# A minibinder against a Hoeflea rhodanese domain-containing protein

The starting design was a 93-residue minibinder aimed at a rhodanese domain-containing protein from Hoeflea. Every structure and outcome described here was computed, and no binding was measured.

Target sequence: MSQNHNQTSISPVDLANEPDRWIVIDVRKPTARLASGLAMPGAVWRHPFDAANWADAYRGMRVAVCCVHGHEVSQAVRGFMADTGIEAVIVEGGFEAWKAAGLPVTPVERADV

Starting design: PRRPFGYESLPREDVDRLADLLERMRRGDYTLEGLLEAFDIQLRASALYDYLIPDGNVRRFYLADGETPELLRDFLVEFYDEVREVRRRKRAQ

The two are predicted to dock like this:
Amino acid sequence: MSQNHNQTSISPVDLANEPDRWIVIDVRKPTARLASGLAMPGAVWRHPFDAANWADAYRGMRVAVCCVHGHEVSQAVRGFMADTGIEAVIVEGGFEAWKAAGLPVTPVERADV
Amino acid sequence: PRRPFGYESLPREDVDRLADLLERMRRGDYTLEGLLEAFDIQLRASALYDYLIPDGNVRRFYLADGETPELLRDFLVEFYDEVREVRRRKRAQ
């Protein structure tokens, strides 16, 4: 019996084990993406400050939002989405935890910002 | 082009100040404090401001992602033409 009712987060390992169940949205600031130079494969980047314009497209989908550390930016985006009725979870520990788990990464293309 | 910020929603004085800060950045005349002031004004043009910086502390928010002053400058100056156009429109009203 699942204990995941009202789930607010997902670990990088759990996310990586079910890549087809999740839409992963990278919500790192553009400057943070460029400074890292790396991203989660398959993640779609969306500007975190523009969530009011893009979030509605994800209504009813299984969405995981990811920032650098899984703290302020992804929590802000998830909080906004929740207040507007759009469910999303946070990637625990963010992109840094994803890298620390040894999971695959791909280069960020400059046109993505 | 699509913009993540609604500079039209800002008070005229904020648009004037942001434009001035961006002009200075373009000629290399800036400080970290000026960058943070410009960034705060830009964020106030976002519907997510209260979610992003509920305590109003833009310095804490900026530093959380390990960004350098030069990367923030480069990001901010990309919006100069848009901010200048908004300033022009507000002054014509």
């Amino acid at each position: 019996m699942s204990q995941n009712h009202n789930q607010t987060s997902i670990s990088p390992v759990d996310l990586a084990n079910e890549p087809d169940r999740w839409i992963v949205i990278d919500v790192r600031k553009p400057t943070a993406r460029l400074a890292s130079g790396l991203a989660m494969p398959g993640a779609v980047w969306r500007h975190p400050f523009d969530a009011a314009n893009w979030a509605d497209a994800y209504r009813g989908m299984r969405v995981a939002v990811c920032c650098v550390h899984g703290h302020e930016v992804s929590q802000a985006v998830r909080g906004f989405m929740a207040d507007t009725g759009i469910e999303a979870v946070i990637v625990e520990g963010g992109f840094e935890a994803w890298k620390a788990a040894g999971l695959p990464v791909t280069p960020v293309e400059r046109a993505d910002v | 082009p699509r913009r993540p910020f609604g500079y039209e929603s800002l008070p005229r004085e904020d648009v004037d100040r942001l434009a001035d800060l961006l002009e200075r950045m373009r000629r290399g005349d800036y400080t970290l404090e000026g960058l943070l002031e410009a960034f705060d004004i830009q964020l106030r043009a976002s519907a997510l401001y209260d979610y992003l910086i509920p305590d109003g502390n833009v310095r804490r928010f900026y530093l959380a992602d390990g960004e350098t002053p030069e990367l923030l400058r480069d990001f901010l100056v990309e919006f100069y033409d848009e901010v200048r156009e908004v300033r022009r429109r507000k002054r014509a009203q």

The binder's F5, F39 and L43 gathered around target F49, whose backbone formed a hydrogen bond with binder S46. A binder loop carrying L48, Y51 and L52 lay against the target helix that includes A76 and F80. Further along the binder, R60 paired with target E72, D65 and E67 paired with target K29, and L71 and F75 rested against target T31 and its neighbours.

## The binder's central loop and the contacts around target K29

Step 1 introduced Y51A+D65G, and the modelled interface deteriorated sharply relative to the starting design, the running best at this point. The loop residue Y51 had lain across target A76, G79, F80 and D83, with a hydrogen bond to D83. D65, in the binder's third helix, had formed a salt bridge with target K29. The variant could not be placed reliably, so its contacts are unknown, but alanine and glycine lack the side chains for these interactions.

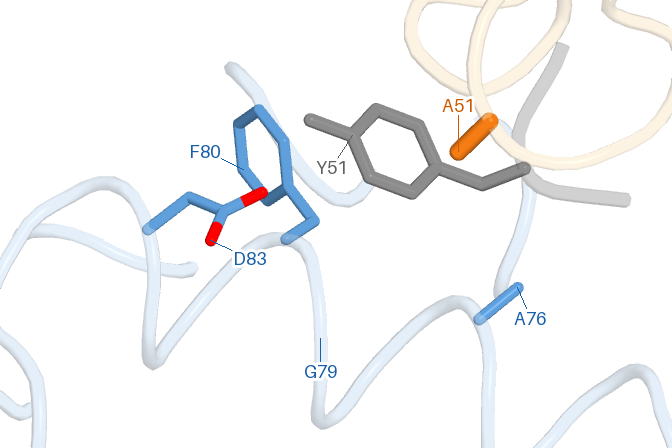
Y51A beside target A76, G79, F80 and D83, with the old side chain in gray, the new one in orange and target residues in blue. Only one of the repeated predictions is pictured each time, with dashes for its possible hydrogen bonds; the description keeps to bonds found in a majority of the models.

With E67M+F75Y, step 2 gave a poorer predicted binder and no dependable pose. The loop residue E67 had made a salt bridge to target K29 and hydrogen bonds to T31 and the A32 backbone, a role that uncharged methionine is ill equipped to fill. F75, in the fourth helix, had rested on target P30 and T31, where tyrosine would add a hydroxyl. Either mutation could have been responsible.

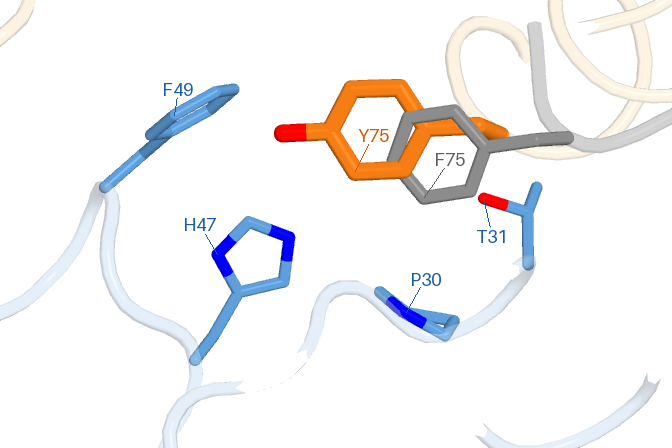
F75Y with target P30, T31, H47 and F49.

Y51L+D65Q+E67M, in step 3, came out far behind in the prediction. Leucine cannot reproduce the hydrogen bond from Y51 to target D83, and the other two mutations neutralized both acidic partners of target K29. Losing polar anchors in separate parts of the site may explain why no convincing arrangement emerged.

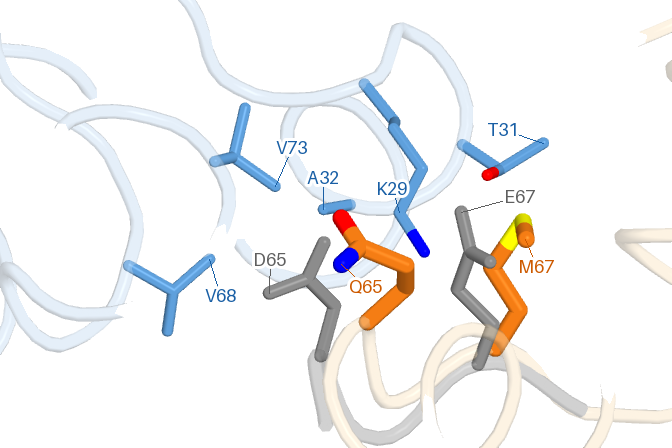
D65Q and E67M near target K29, T31, A32, V68 and V73, with the variant laid onto the earlier design's pose.

Step 4 combined L52G+E67K and was predicted to destabilize the complex. Glycine removed a loop side chain that had touched target F49 and A76, while lysine put a positive charge where E67 had paired with target K29. The pose was uncertain, so lost packing and charge repulsion remain only plausible explanations.

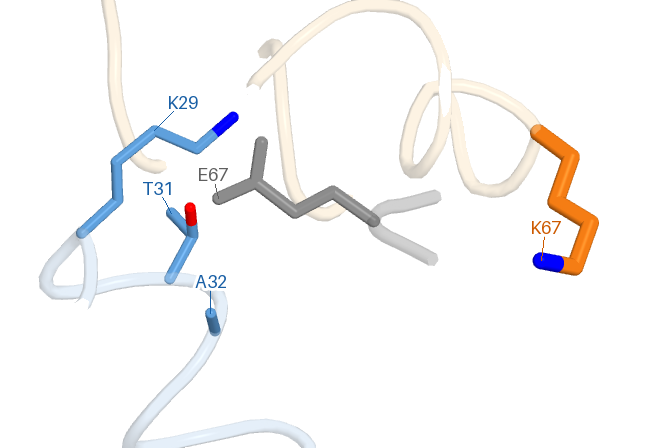
E67K near target K29, T31 and A32, with the variant laid onto the earlier design's pose.

In step 5, Y51Q+F61K produced a much poorer predicted binder, again without a trustworthy pose. Glutamine can form hydrogen bonds but lacks the flat ring that Y51 had laid over target G79 and F80. F61, in the third helix, had nestled against target K29, F49 and V73, a largely nonpolar setting with a positive charge nearby that probably suits lysine badly.

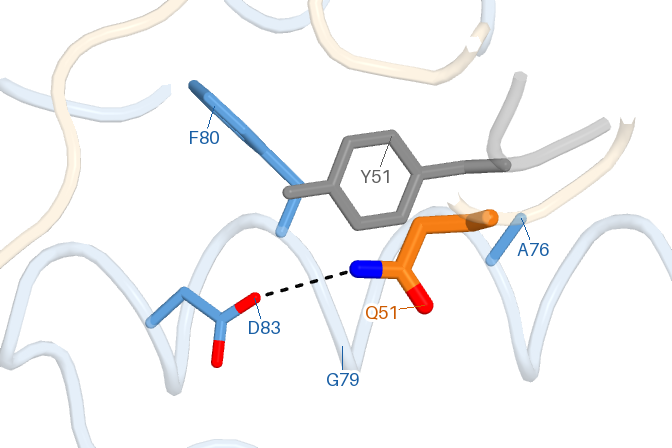
Y51Q with target A76, G79, F80 and D83.

The modelled interface also deteriorated with Y51N+R60K in step 6. Asparagine is too short to cover the same stretch of target helix as tyrosine. Lysine preserved the charge with which R60, in the third helix, had engaged target E72, but offers fewer hydrogen-bonding options. The model did not settle on a pose that could show whether that salt bridge survived.

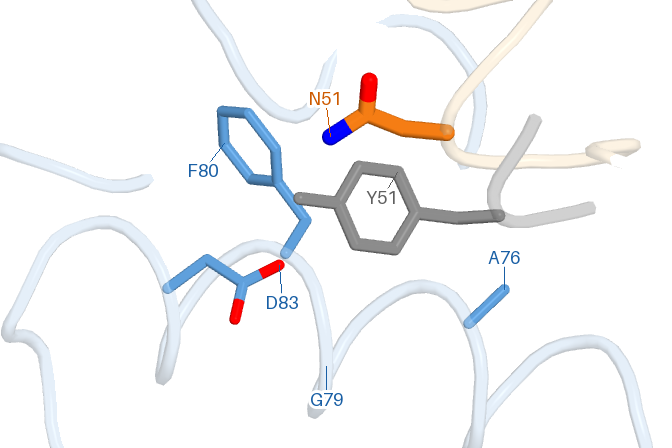
Y51N with target A76, G79, F80 and D83.

## The hydrophobic surface beside target F49

Step 7 made L52F+A64E, which came out ahead in the prediction and became the running best. Where leucine had touched target F49 and A76, the larger F52 also reached P48 and V73, suggesting that this nonpolar surface had room for a ring. A64, in the third helix, had only grazed target H69 and E72. E64 packed against E72, although this brought like charges together.

Nearby, binder P4 gained contact with target F49 while binder F61 lost it, and binder L48 traded target V77 for A52. The wider reach of F52 is the likelier source of the gain, but the two mutations were not tested separately.

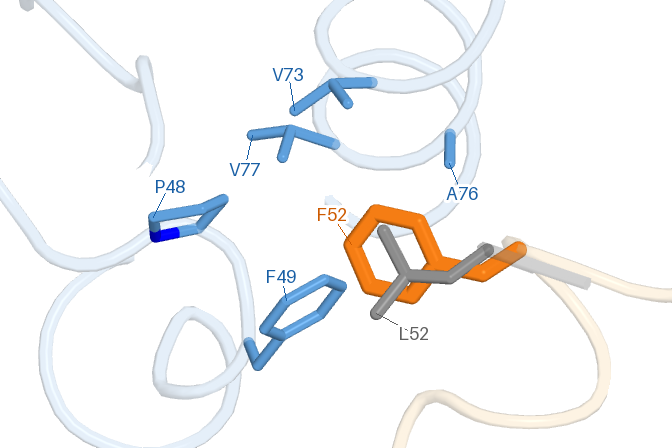
L52F among target P48, F49, V73, A76 and V77.

R3A+F39D+D65Q, in step 8, was predicted to destabilize the complex severely. In the running best, R3 in the N-terminal loop formed a salt bridge with target D50, D65 did the same with target K29, and F39 in the second helix touched target F49. The variant, which could not be positioned with any certainty, gave up both charge pairs and put an acid in place of a hydrophobic ring.

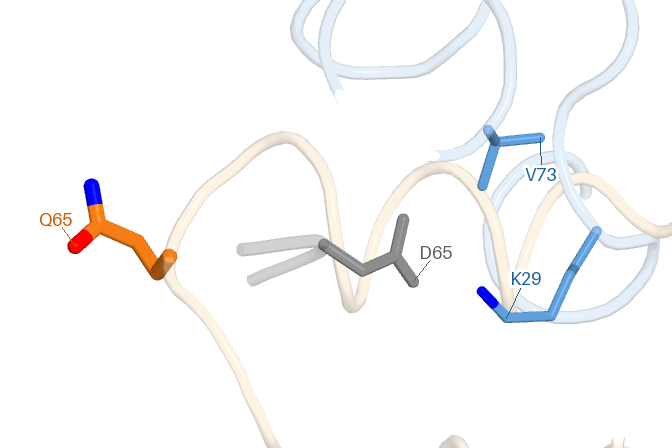
D65Q near target K29 and V73, with the variant laid onto the earlier design's pose.

For step 9, R3G+Y51N+D65L, the prediction fell far behind the running best. The binder's charged partners for target D50 and K29 were again removed, this time along with the tyrosine that reached target D83. No reliable pose was found, and the individual costs cannot be separated.

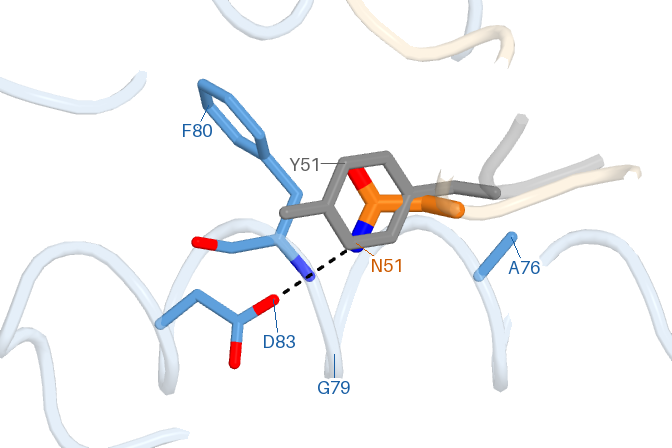
Y51N alongside target A76, G79, F80 and D83.

The modelled interface improved in step 10 with G6D+F39Y+A47P, and all three mutations were carried forward. Y39 kept the contact that phenylalanine had made with target F49 and added a hydrogen bond to target K29. A ring with a polar tip seems well suited to this spot between an aromatic residue and a lysine.

The other two mutations lay in binder loops. Position 6 had no stable target contact before or after, and P47 lost alanine's faint contact with target A52, which binder L48 also stopped touching. Proline might have stiffened the loop, so the gain cannot be assigned to Y39 alone.

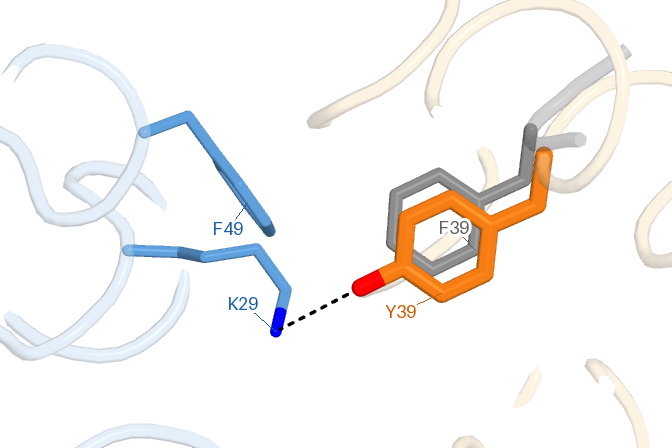
F39Y with target K29 and F49.

## The binder's N-terminus and the target loop from W45 to D50

Step 11, R2P+Y7F+Y80R, yielded a better predicted binder and became the new running best. R2 had merely brushed target N53, whereas P2 settled against target W45, H47 and D50. Proline's compact, rigid ring often packs well against aromatic side chains, which may account for the result.

Binder positions 7, in the same loop, and 80, in the fourth helix, stayed out of steady contact with the target, though indirect effects are possible. Binder F52 extended to target V77, and binder Y39 no longer touched F49.

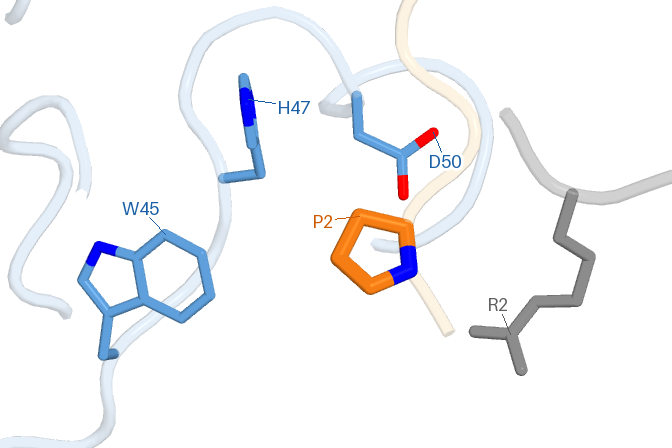
R2P beside target W45, H47 and D50, with the old binder laid onto the new pose.

With F5E+Y51K+D74T in step 12, the modelled interface deteriorated greatly. F5, in the N-terminal loop, had packed on target F49, but glutamate found no lasting partner. K51 still lay along target A76, G79 and F80 and formed a salt bridge with D83. In the fourth helix, T74 lost aspartate's contact with target T31 and only skimmed R110.

The pose shifted, binder P2 left its site, and binder D6 came close to the like-charged target D50. The new salt bridge apparently could not offset these changes.

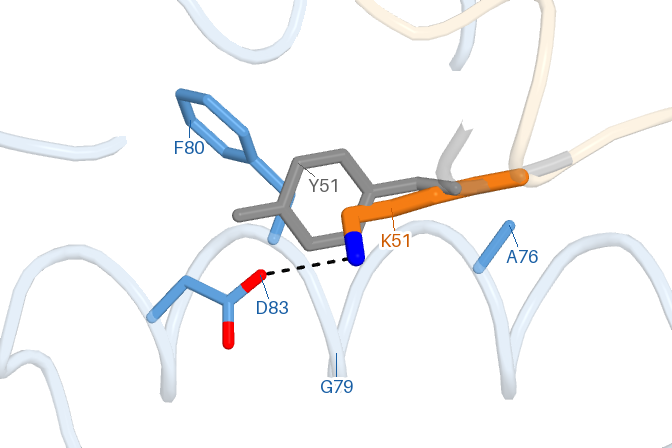
Y51K with target A76, G79, F80 and D83.

## The rim of the site and the residues around target F49 and F80

Step 13 tested L43I+L71E+F75Y, which came out behind in the prediction. I43, in the second helix, touched target F49 as leucine had, and position 71 in the fourth helix remained marginal near target T31 and A35. Y75 kept target K29, P30 and H47 but exchanged F49 for T31. Binder E67 gained a hydrogen bond to T31, while binder P2 lost its contacts. Reduced packing along the target's aromatic loop may have mattered, although the local changes do not explain why P2 moved.

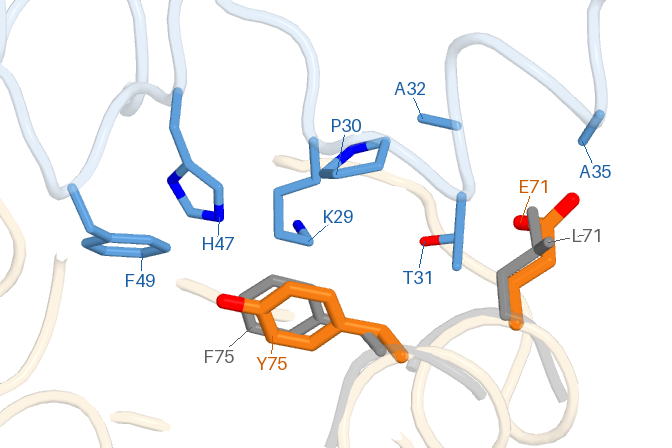
F75Y and L71E with target K29, P30, T31, A32, A35, H47 and F49.

P4L+L43F+F52I made step 14 a far poorer predicted binder. L4 kept proline's contacts with target H47, F49 and D50, and F43 stayed on F49. The smaller, branched I52 touched only target F49, abandoning V73, A76 and V77, and binder P2 again came away. The result is consistent with a benefit from the ring at position 52, though replacing P4 may also have loosened the N-terminus.

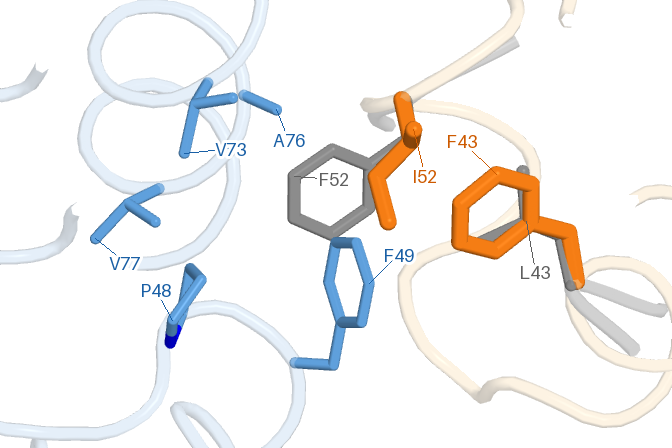
F52I and L43F with target P48, F49, V73, A76 and V77.

In step 15, Y51N+E67A was predicted to destabilize the complex considerably. N51 retained contact only with target F80, losing A76, G79 and the hydrogen bond to D83. A67 had no steady contact where glutamate had paired with target K29. Both side chains appear to have been too short, and alanine also lacked the charge.

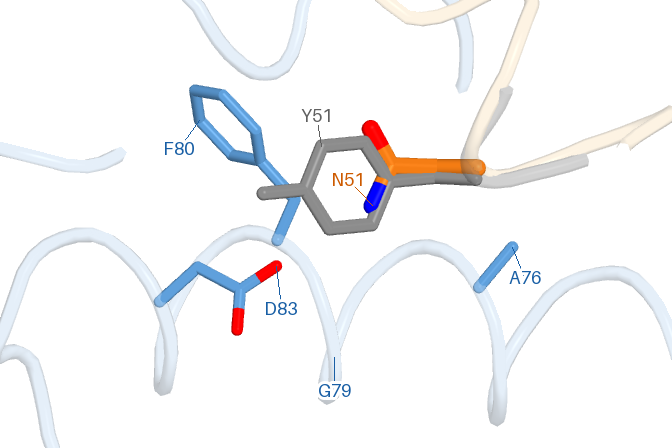
Y51N near target A76, G79, F80 and D83.

Step 16, P2R+D74L, gave a modelled interface that deteriorated. The restored arginine made none of proline's contacts with target W45, H47 and D50, and L74 did not keep aspartate's contact with target T31. Binder F61 moved onto target K29, but binder Y39 lost its hydrogen bond there and binder E64 left target H71 and E72. This supports a role for P2 without isolating it.

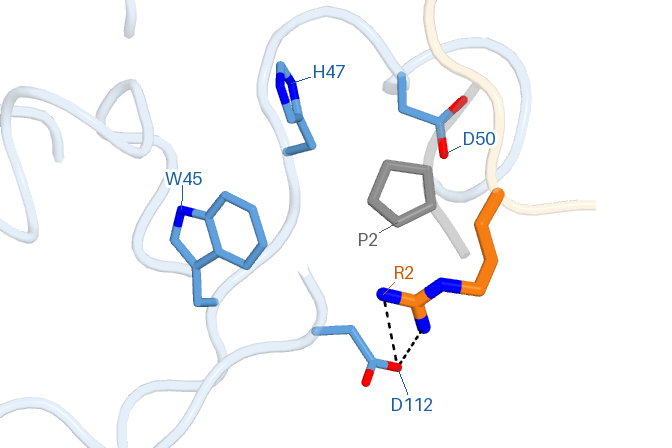
P2R with target W45, H47, D50 and D112.

Y39Q+L48M+E64Q, in step 17, came out far behind in the prediction. Q39 did not preserve tyrosine's hydrogen bond to target K29. In the central loop, M48 kept target A51 and F80 but swapped A52 for F49. Q64 replaced the like-charge contact with target E72 by a hydrogen bond, while losing a backbone hydrogen bond to target H71. Binder P2 also disengaged, and these losses presumably outweighed any relief of repulsion.

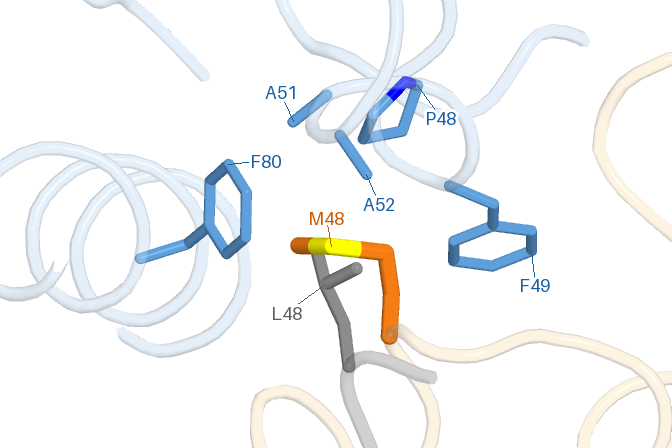
L48M with target P48, F49, A51, A52 and F80.

## The final design and what the target favors

The best design overall came from step 11 and carried R2P+G6D+Y7F+F39Y+A47P+L52F+A64E+Y80R. It was a far better predicted binder than the starting design, and its interface was modelled with confidence.

Final design: PPRPFDFESLPREDVDRLADLLERMRRGDYTLEGLLEAYDIQLRASPLYDYFIPDGNVRRFYLEDGETPELLRDFLVEFRDEVREVRRRKRAQ

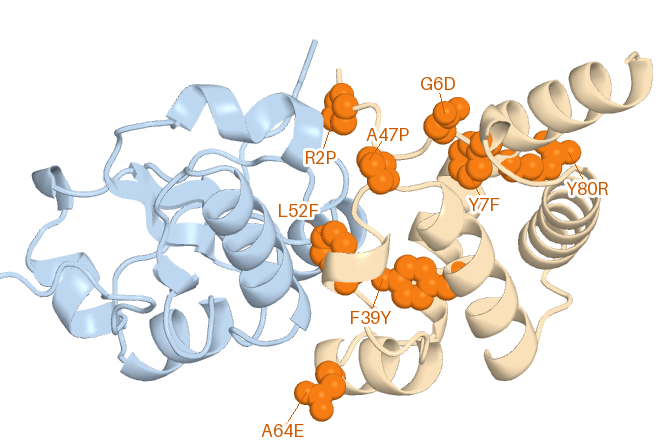
The final complex, with the target in pale blue, the binder in pale orange and the side chains that differ from the start as orange spheres.

The predictions favor nonpolar side chains around target F49, supplied by binder P4, F5, L43, F52 and F75. Phenylalanine at binder position 52 also spans the target helix from V73 to V77, with L48 and F61 on either side. Tyrosine at binder position 51 covers target A76, G79 and F80 while hydrogen bonding to D83, and every variant that replaced it fell behind. Proline at binder position 2 fits against target W45 and H47, a contact that often vanished after mutations elsewhere.

Among polar contacts, the predictions favor acidic residues at binder positions 65 and 67 and tyrosine at 39 for target K29, together with arginine at binder position 60 for target E72. They weigh against shrinking the rings at 51 and 52, putting charges in place of the aromatic residues near target F49, and neutralizing or reversing the charges facing K29. Because every step combined mutations, these preferences are inferences from the overall pattern.